A tryptophan, set on a helix among several arginines, was the landmark of this site on a DUF3775 domain-containing protein from Pseudomonadota. The binder was a nanobody, numbered here sequentially rather than by an antibody scheme. Every structure and every change in binding was computed, with nothing measured.

Target sequence: MLKALRTEDALAIAEVSRRRSRDEQAMAQYLGIGRGRAPVKEAPLEGTLLRRSDALDLEAFESEERQRLEAAIAQLSPEARRELIALIWLVQRPLLSFEAALRRTRRIPQTAQTSYLMGIRLERYIAEGLCKLGRSGA

Starting nanobody: EVQLQASGGGLVQPGGSLRLSCAASGIIVDLVDMSWYRQAPGKQREVVATIPVGFDPDYQDSVEGRFTISRDMAKNTVYLQMNSLKPEDTAVYFCNATEFGYDEKNYWGQGTQVTVSS

Predicted structure:
């Protein structure tokens, strides 16, 4: 059972992450790049959208959903962030128990937990992780 | 193109040993999660052992202490050493590689049959 992370907070984070992922995918399609590469620079501009996007890579693109996601994660206690990471790892590594996953989260410093989580499409893991945790009785 | 080639299966008596090999090309075995799965007739495929990037291996309870997963960087190969084999270990064994990035990618090898029978 989760001790610090509330289920409702986890599910809310998943929804914000879904919206962030959609925004980033839409921007990548607009710029003609894949996720994780710098945007194409100095394209001839038509209309105002390209002029507003002088950013040189997608990671520097600030969306409202990205900002909301970061704030939501940062507002969690360090223990709640560890539980969120463990929940993700419970899905990613089917042989881990939740308790073993939680112990392994100590390898991620508290100062890196938010940035670690921001690099993951959290919506892919949170609901399934909650389901697996409920089935195990943990 | 990623390719995983599993081998080393065979017929063995209870209590015996086998070593499965999974040779990889198109990926580096130290940079991805490597797993062995098995599927017995009429059963769902199940994970047996995983060696995650940056962590010690994890094992299914029924094989812990008997099976060992390991990596060999020089040969870009993953092994499953199976000791104290039991009839219930009879299955087709599959090698899996999983890349965790923004999009998760899974790669599977062909199966190799392990049969434990007297």
């Amino acid at each position: 059972m989760l001790k610090a992370l509330r289920t409702e907070d986890a599910l809310a984070i998943a929804e914000v992450s879904r919206r962030r992922s959609r925004d980033e995918q839409a921007m990548a399609q607009y710029l003609g790049i894949g996720r994780g590469r710098a945007p194409v620079k100095e394209a001839p501009l038509e209309g105002t959208l390209l002029r507003r996007s002088d950013a040189l890579d997608l990671e520097a693109f600030e969306s409202e959903e990205r900002q909301r996601l970061e704030a939501a994660i940062a507002q969690l206690s360090p223990e709640a962030r560890r539980e969120l990471i463990a929940l993700i790892w419970l899905v990613q590594r089917p042989l881990l128990s939740f308790e073993a996953a939680l112990r392994r989260t100590r390898r991620i410093p508290q100062t890196a937990q938010t940035s670690y989580l921001m690099g993951i499409r959290l919506e892919r893991y949170i609901a399934e992780g909650l389901c697996k945790l409920g089935r195990s009785g943990a | 193109e990623v390719q995983l080639q599993a081998s080393g299966g065979g017929l063995v008596q209870p209590g015996g040993s086998l070593r499965l090999s999974c040779a990889a090309s198109g990926i580096i075995v130290d940079l991805v999660d490597m797993s062995w799965y098995r599927q017995a007739p009429g059963k769902q495929r199940e994970v047996v052992a995983t060696i995650p990037v940056g962590f010690d291996p994890d094992y299914q309870d029924s094989v812990e202490g008997r099976f060992t997963i390991s990596r060999d960087m020089a040969k870009n190969t993953v092994y499953l050493q199976m000791n104290s084999l039991k009839p219930e270990d009879t299955a087709v064994y599959f090698c899996n590689a999983t890349e965790f990035g923004y999009d998760e990618k899974n790669y599977w090898g062909q199966g190799t049959q392990v049969t434990v029978s007297s």

In the starting model, the binder's CDR2 lay against target W89, L95, R104 and R107, while CDR3 reached target S21, E24, Q92, R121, R124 and Y125. Binder D33 in CDR1 paired with target R93, and framework V47 rested on target P94 and L95. Each variant was built on, and compared with, the best design so far, the incumbent.

## Variant 1: two phenylalanines

F55I/F100L made predicted binding much weaker. Binder F55 had lain against target W89, R104 and R107, and binder F100 against target Q92. No reliable pose emerged. Aliphatic side chains lack the flat face that suits arginine and tryptophan, a possible reason.

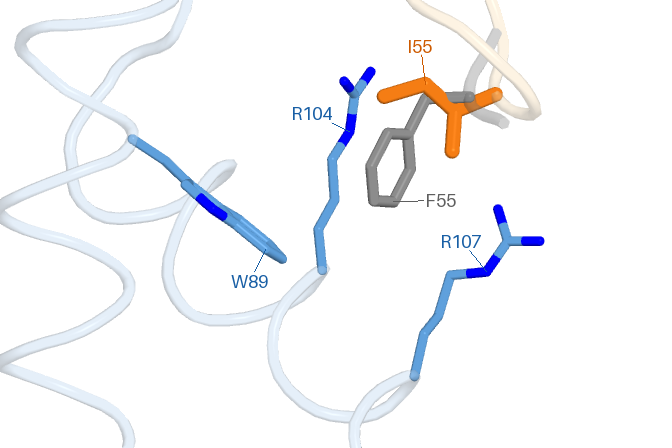
F55I overlaid on the incumbent's pose near target W89, R104 and R107, with the old side chain gray, the new one orange and target residues blue. Throughout, dashed lines are the polar contacts of just the one model drawn; some don't hold up in repeat predictions, and the text doesn't count them.

## Variant 2: positions 55 and 104

F55I/E104Y was a far poorer predicted binder. It removed the same CDR2 ring, along with the glutamate that had hydrogen-bonded to target Y125, and could not be placed with confidence. F55I was common to both variants so far, but was never tested alone.

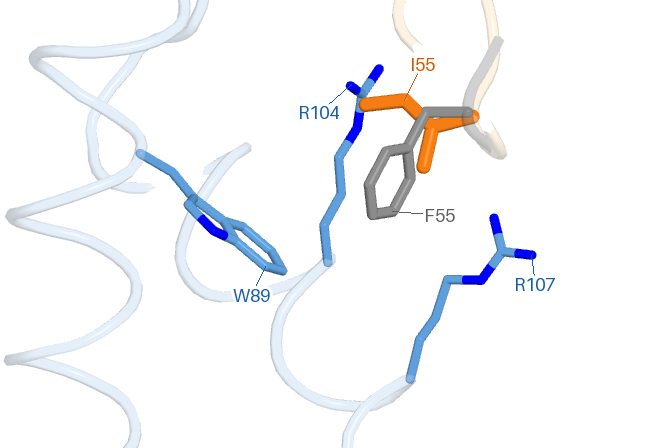
F55I overlaid on the incumbent's pose beside target W89, R104 and R107.

## Variant 3: tryptophans in CDR2

The predicted effect of F55W/D58W was strongly negative. Binder D58 had touched target L95 and formed a salt bridge with target R104. No dependable complex resulted, perhaps because two indoles crowded the surface.

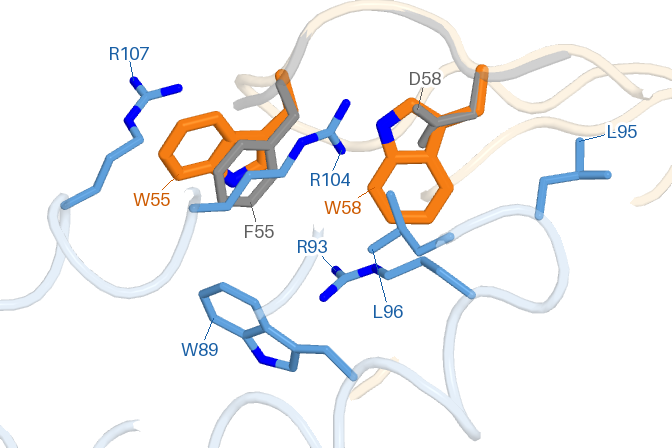
F55W/D58W overlaid on the incumbent's pose among target W89, L95, R104 and R107.

## Variant 4: positions 50 and 102

With T50W/Y102K, predicted binding was far weaker. Binder T50 had only grazed target L95, whereas Y102 had hydrogen-bonded to target S21 and E24 and leaned on R121. The new pose was uncertain; a lysine beside that arginine may have been repelled.

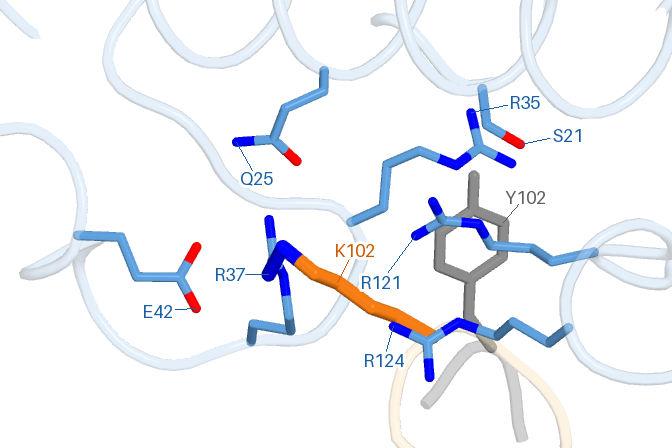
Y102K with target S21, R121 and R124.

## Variant 5: positions 52, 59 and 102

P52D/Y59Q/Y102K gave a much poorer predicted binder, with no trustworthy pose. Binder P52 had lightly touched target R93 and R104, and Y59 had brushed target L95. The well-connected Y102 was again the natural suspect, though replacing a proline could also have loosened CDR2.

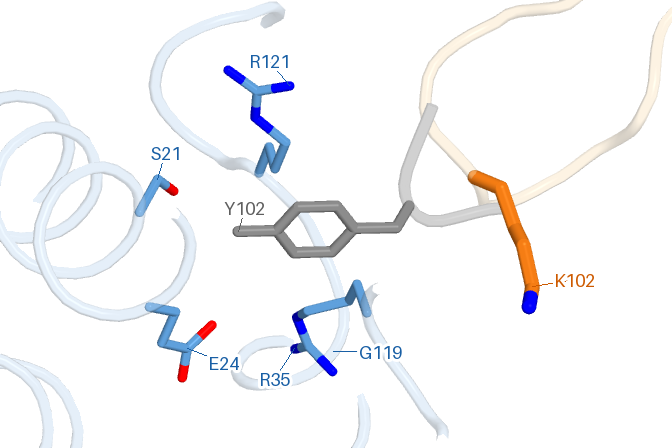
Y102K overlaid on the incumbent's pose near target S21, E24 and R121.

## Variant 6: three conservative mutations

For D58N/Y102F/D103E, the predicted effect was negative. The mutations removed the charge facing target R104, deleted the hydroxyl serving target S21 and E24, and lengthened the acid that had bridged target R121 and R124. Without a convincing pose, their contributions could not be separated.

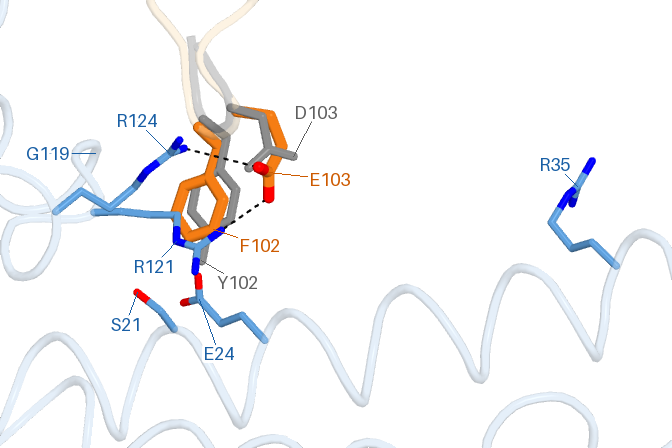
Y102F/D103E near target S21, E24, R121 and R124.

## Variant 7: polar groups for rings

F55D/F100Q left predicted binding about the same. The nanobody shifted, and its D55 traded ring packing for salt bridges with target R93 and R107, while Q100 made only glancing contacts. Binder D56 and D58 gained bridges to R107 and R93 respectively, but D33 lost R93 and G54 lost its hydrogen bond to R107. New charge pairs apparently offset the losses.

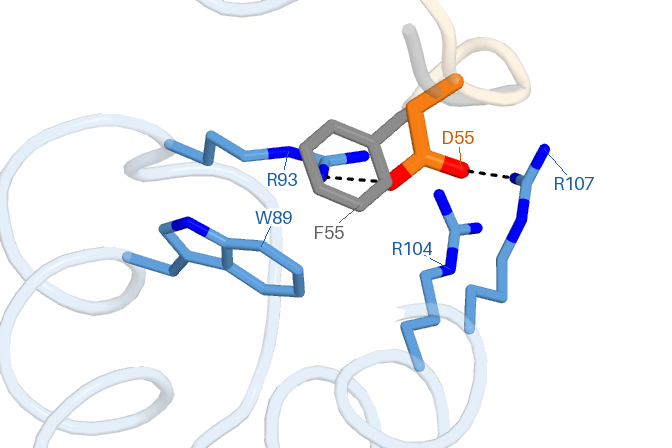
F55D, with the old binder overlaid on the new pose, near target W89, R93, R104 and R107.

## Variant 8: positions 58 and 98

D58Q/T98A was essentially neutral for predicted binding. In a shifted pose, binder Q58 gave up the bridge to target R104, but lay against target L95 and L96 and hydrogen-bonded to the L96 backbone. CDR2 lost contacts with target R107, and position 98 had no steady partner. It looked like an even exchange, and the starting design remained the incumbent.

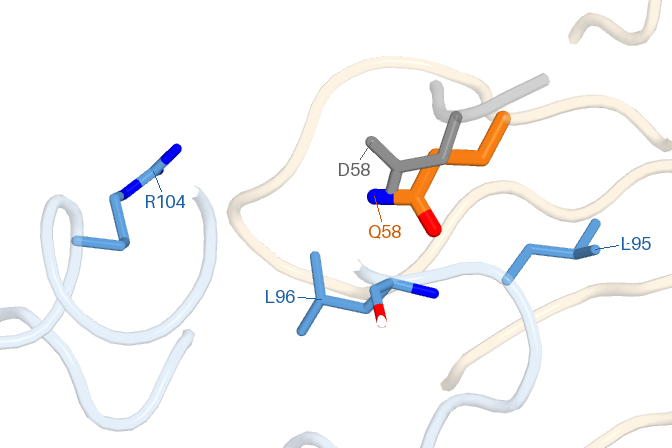
D58Q beside target L95, L96 and R104.

## Variant 9: positions 30, 56 and 105

Predicted binding was much stronger with D30N/D56E/K105R, which became the incumbent. Binder D56 had offered target R104 a backbone hydrogen bond; after a shift in pose, E56 lay along R104 and formed salt bridges with both it and R107. Glutamate's extra reach was the likeliest explanation, since the other two positions made no lasting contact, but the mutation was not isolated.

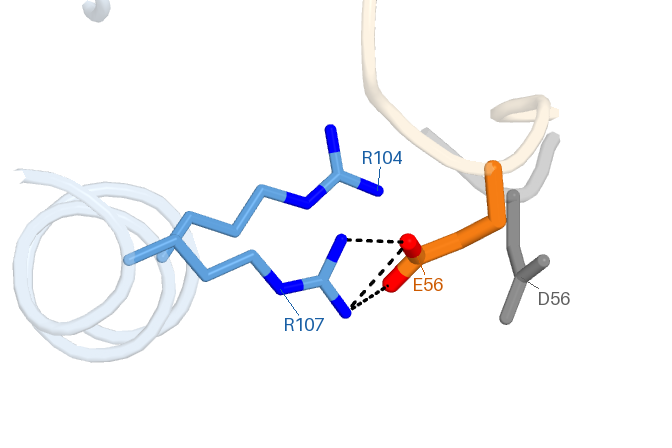
D56E with target R104 and R107.

## Variant 10: positions 59, 101 and 102

Y59D/G101D/Y102N had a large negative predicted effect and yielded no credible pose. Asparagine was probably too short to replace binder Y102 against target E24 and R121. G101 had no stable contact, though losing a glycine might have strained CDR3, and Y59 had barely reached target L95.

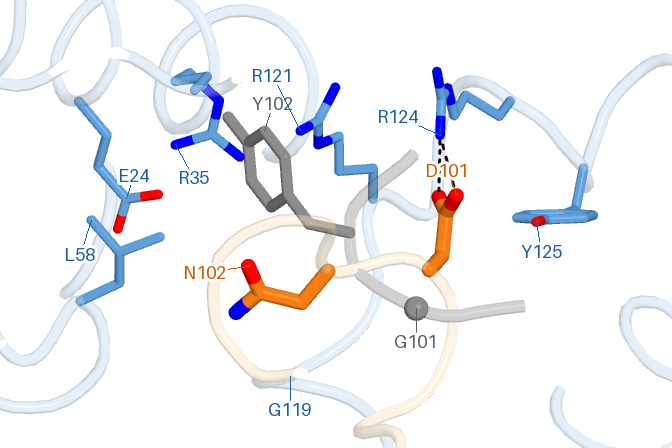
Y102N/G101D near target E24, R121, R124 and Y125.

## Variant 11: neighbors in CDR2

D58E/Y59A made the nanobody a far poorer predicted binder. Its E58 still touched target L95 but no longer paired with R104, and its F55 lost target R107, while L31 gained target A43. Similar losses had been tolerated in variant 8, so they did not fully explain this result. Binder Y59 may have supported the loop.

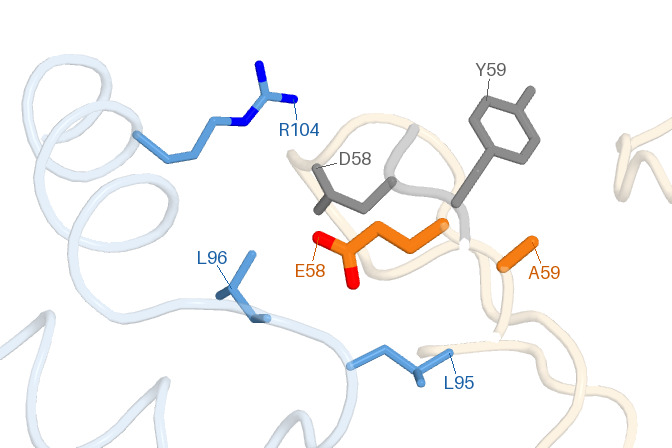
D58E/Y59A beside target L95, L96 and R104.

## Variant 12: positions 55 and 99

The predicted effect of F55Y/E99D was positive, and both mutations were carried forward. Binder Y55 kept the packing on target W89, R104 and R107 and added a hydrogen bond to the R104 backbone. Position 99 had no consistent contact, so the added hydroxyl was the more plausible contributor.

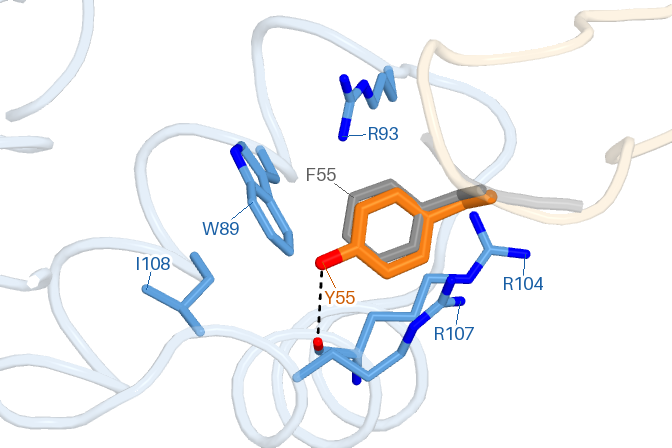
F55Y among target W89, R93, R104 and R107.

## Variant 13: positions 52 and 55

P52E/Y55W left predicted binding much weaker. Binder E52 formed salt bridges with target R93 and R104, but W55 lost target W89 and the bond to the R104 backbone, and binder E56 lost its own backbone bond to R104. Extra charge pairs seemingly could not rescue a poorly seated loop.

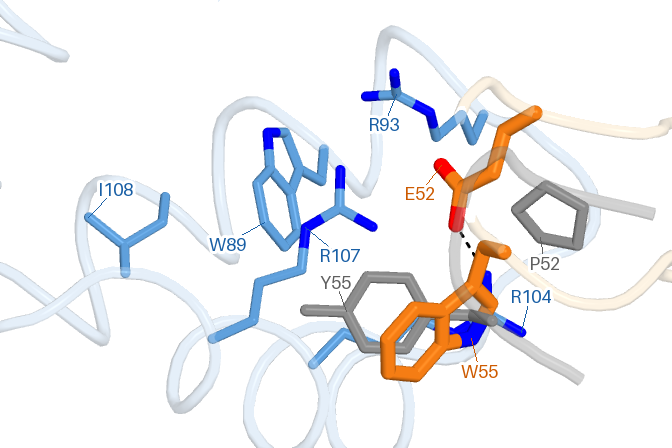
Y55W/P52E near target W89, R93, R104 and R107.

## Variant 14: acids in CDR2

Y55D/P57E was a poorer predicted binder. As in variant 7, the pose moved, binder D55 bridged target R93 and R107, and D58 replaced D33 on R93. Binder E57 made a backbone hydrogen bond to target R104. This time, however, the trade cost the tyrosine's hydrogen bond and the E56 bridge to R107, which may explain the different outcome.

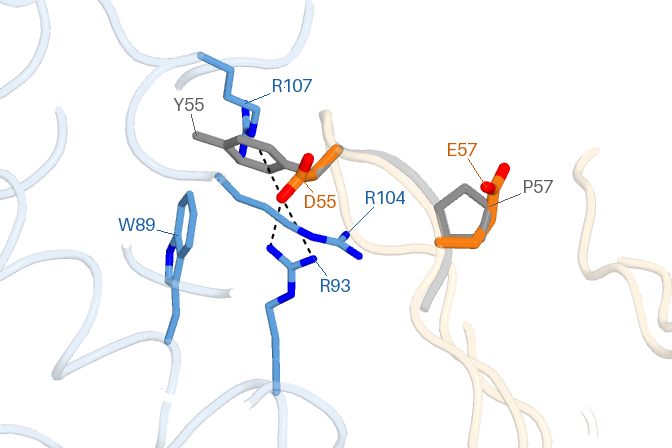
Y55D/P57E, with the old binder overlaid on the new pose, near target W89, R93, R104 and R107.

## Variant 15: positions 98 and 104

T98A/E104P made predicted binding stronger, and this variant took over as the incumbent. Binder position 104 exchanged a hydrogen bond to target Y125 for packing against target R124, while A98 remained without a regular partner. Proline may also have stiffened CDR3, though neither mutation was tried alone.

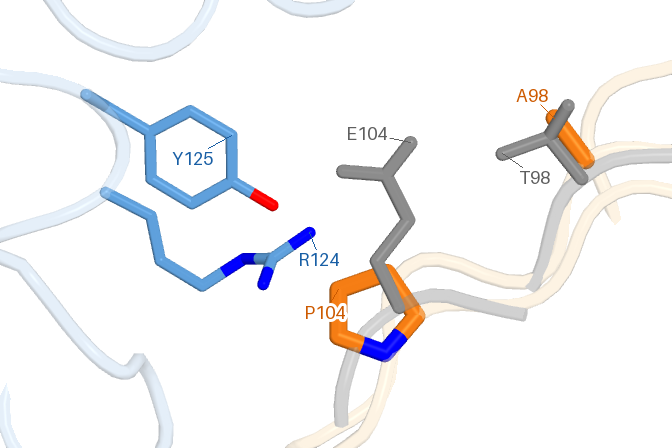
E104P/T98A with target R124 and Y125.

## Variant 16: positions 53 and 102

With V53T/Y102Q, the predicted effect was heavily negative, and the pose was unresolved. Binder V53 had scarcely touched target R93. Glutamine could in principle hydrogen-bond to target E24, but it offered no ring for R121, again suggesting that position 102 needed both features.

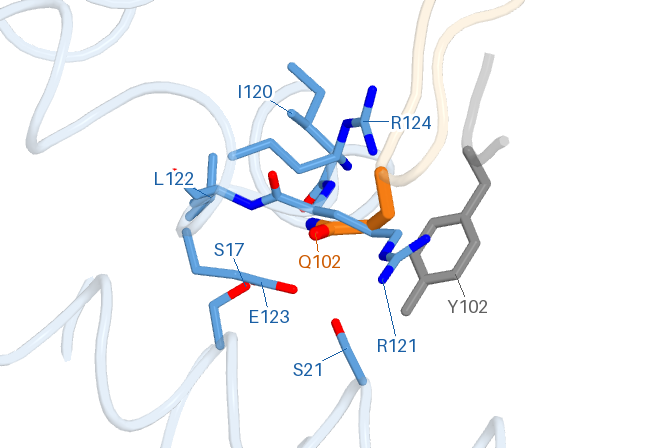
Y102Q overlaid on the incumbent's pose near target S21, R121 and R124.

## Variant 17: positions 54, 58 and 103

G54S/D58Y/D103N gave far weaker predicted binding and no reliable placement. It removed the acids paired with target R104 and R121, and replaced a glycine lying close to target R107. Losing two negative charges against so basic a surface was a plausible cause.

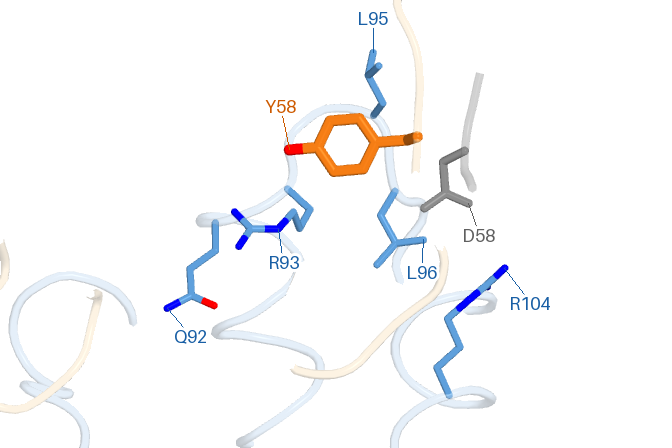
D58Y near target R93, L95, L96 and R104.

## Variant 18: positions 33 and 56

D33Y/E56D was a much poorer predicted binder. Binder Y33 hydrogen-bonded to target Q92 and lay on Q92 and R93, giving up the salt bridge. In the shifted pose, the shorter D56 lost target R104 and R107, as did binder Y55. New contacts elsewhere, including binder D58 with target R93, apparently did not compensate.

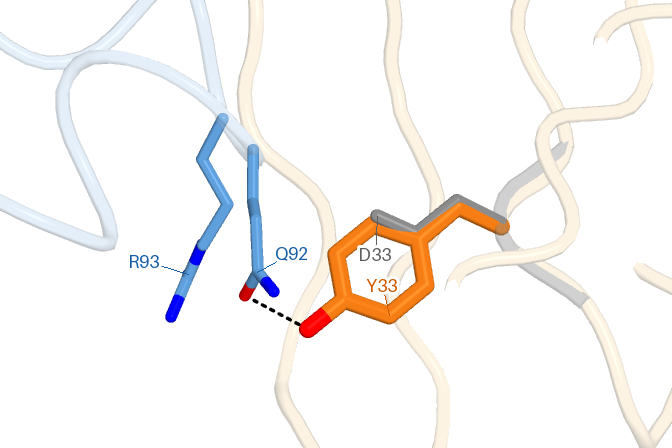
D33Y, with the old binder overlaid on the new pose, beside target Q92 and R93.

## What the target wants

The best design was variant 15, carrying D30N/F55Y/D56E/T98A/E99D/E104P/K105R. Its predicted binding was far stronger than that of the start, and its interface was modelled with confidence.

Final nanobody: EVQLQASGGGLVQPGGSLRLSCAASGIIVNLVDMSWYRQAPGKQREVVATIPVGYEPDYQDSVEGRFTISRDMAKNTVYLQMNSLKPEDTAVYFCNAADFGYDPRNYWGQGTQVTVSS

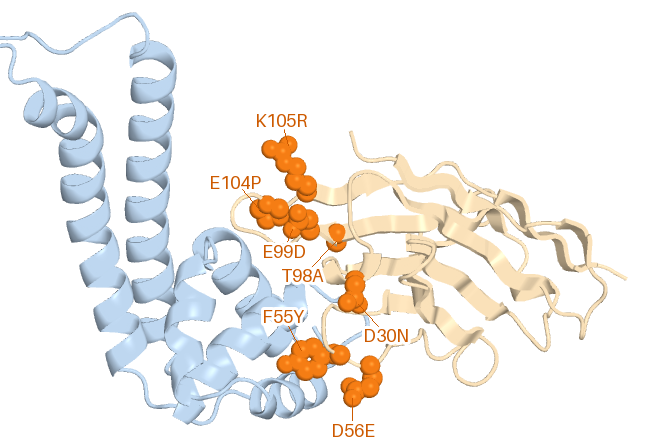
The final complex, with the target pale blue, the binder pale orange and side chains differing from the start as orange spheres.

The predictions favored well-placed acids and aromatic rings against the target's arginines. In CDR2, that meant tyrosine at 55, covering target W89, R104 and R107, and glutamate at 56, reaching R107. Binder aspartates at 33, 58 and 103 paired with target R93, R104 and R121 respectively, although glutamine at 58 was tolerated. In CDR3, the favored residues were tyrosine at 102, joining target E24 and R121, and proline at 104, against target R124. Binder V47, P52 and F100 supplied packing along target residues 92 to 95.

Because mutations always came in groups, each preference was an inference. The predictions argued against replacing binder Y102 or Y59, putting isoleucine or tryptophan at 55, placing bulky rings at 58, or shortening E56. Added acid alone was not enough: the favored designs gained contacts while keeping CDR2 seated on target W89, R104 and R107.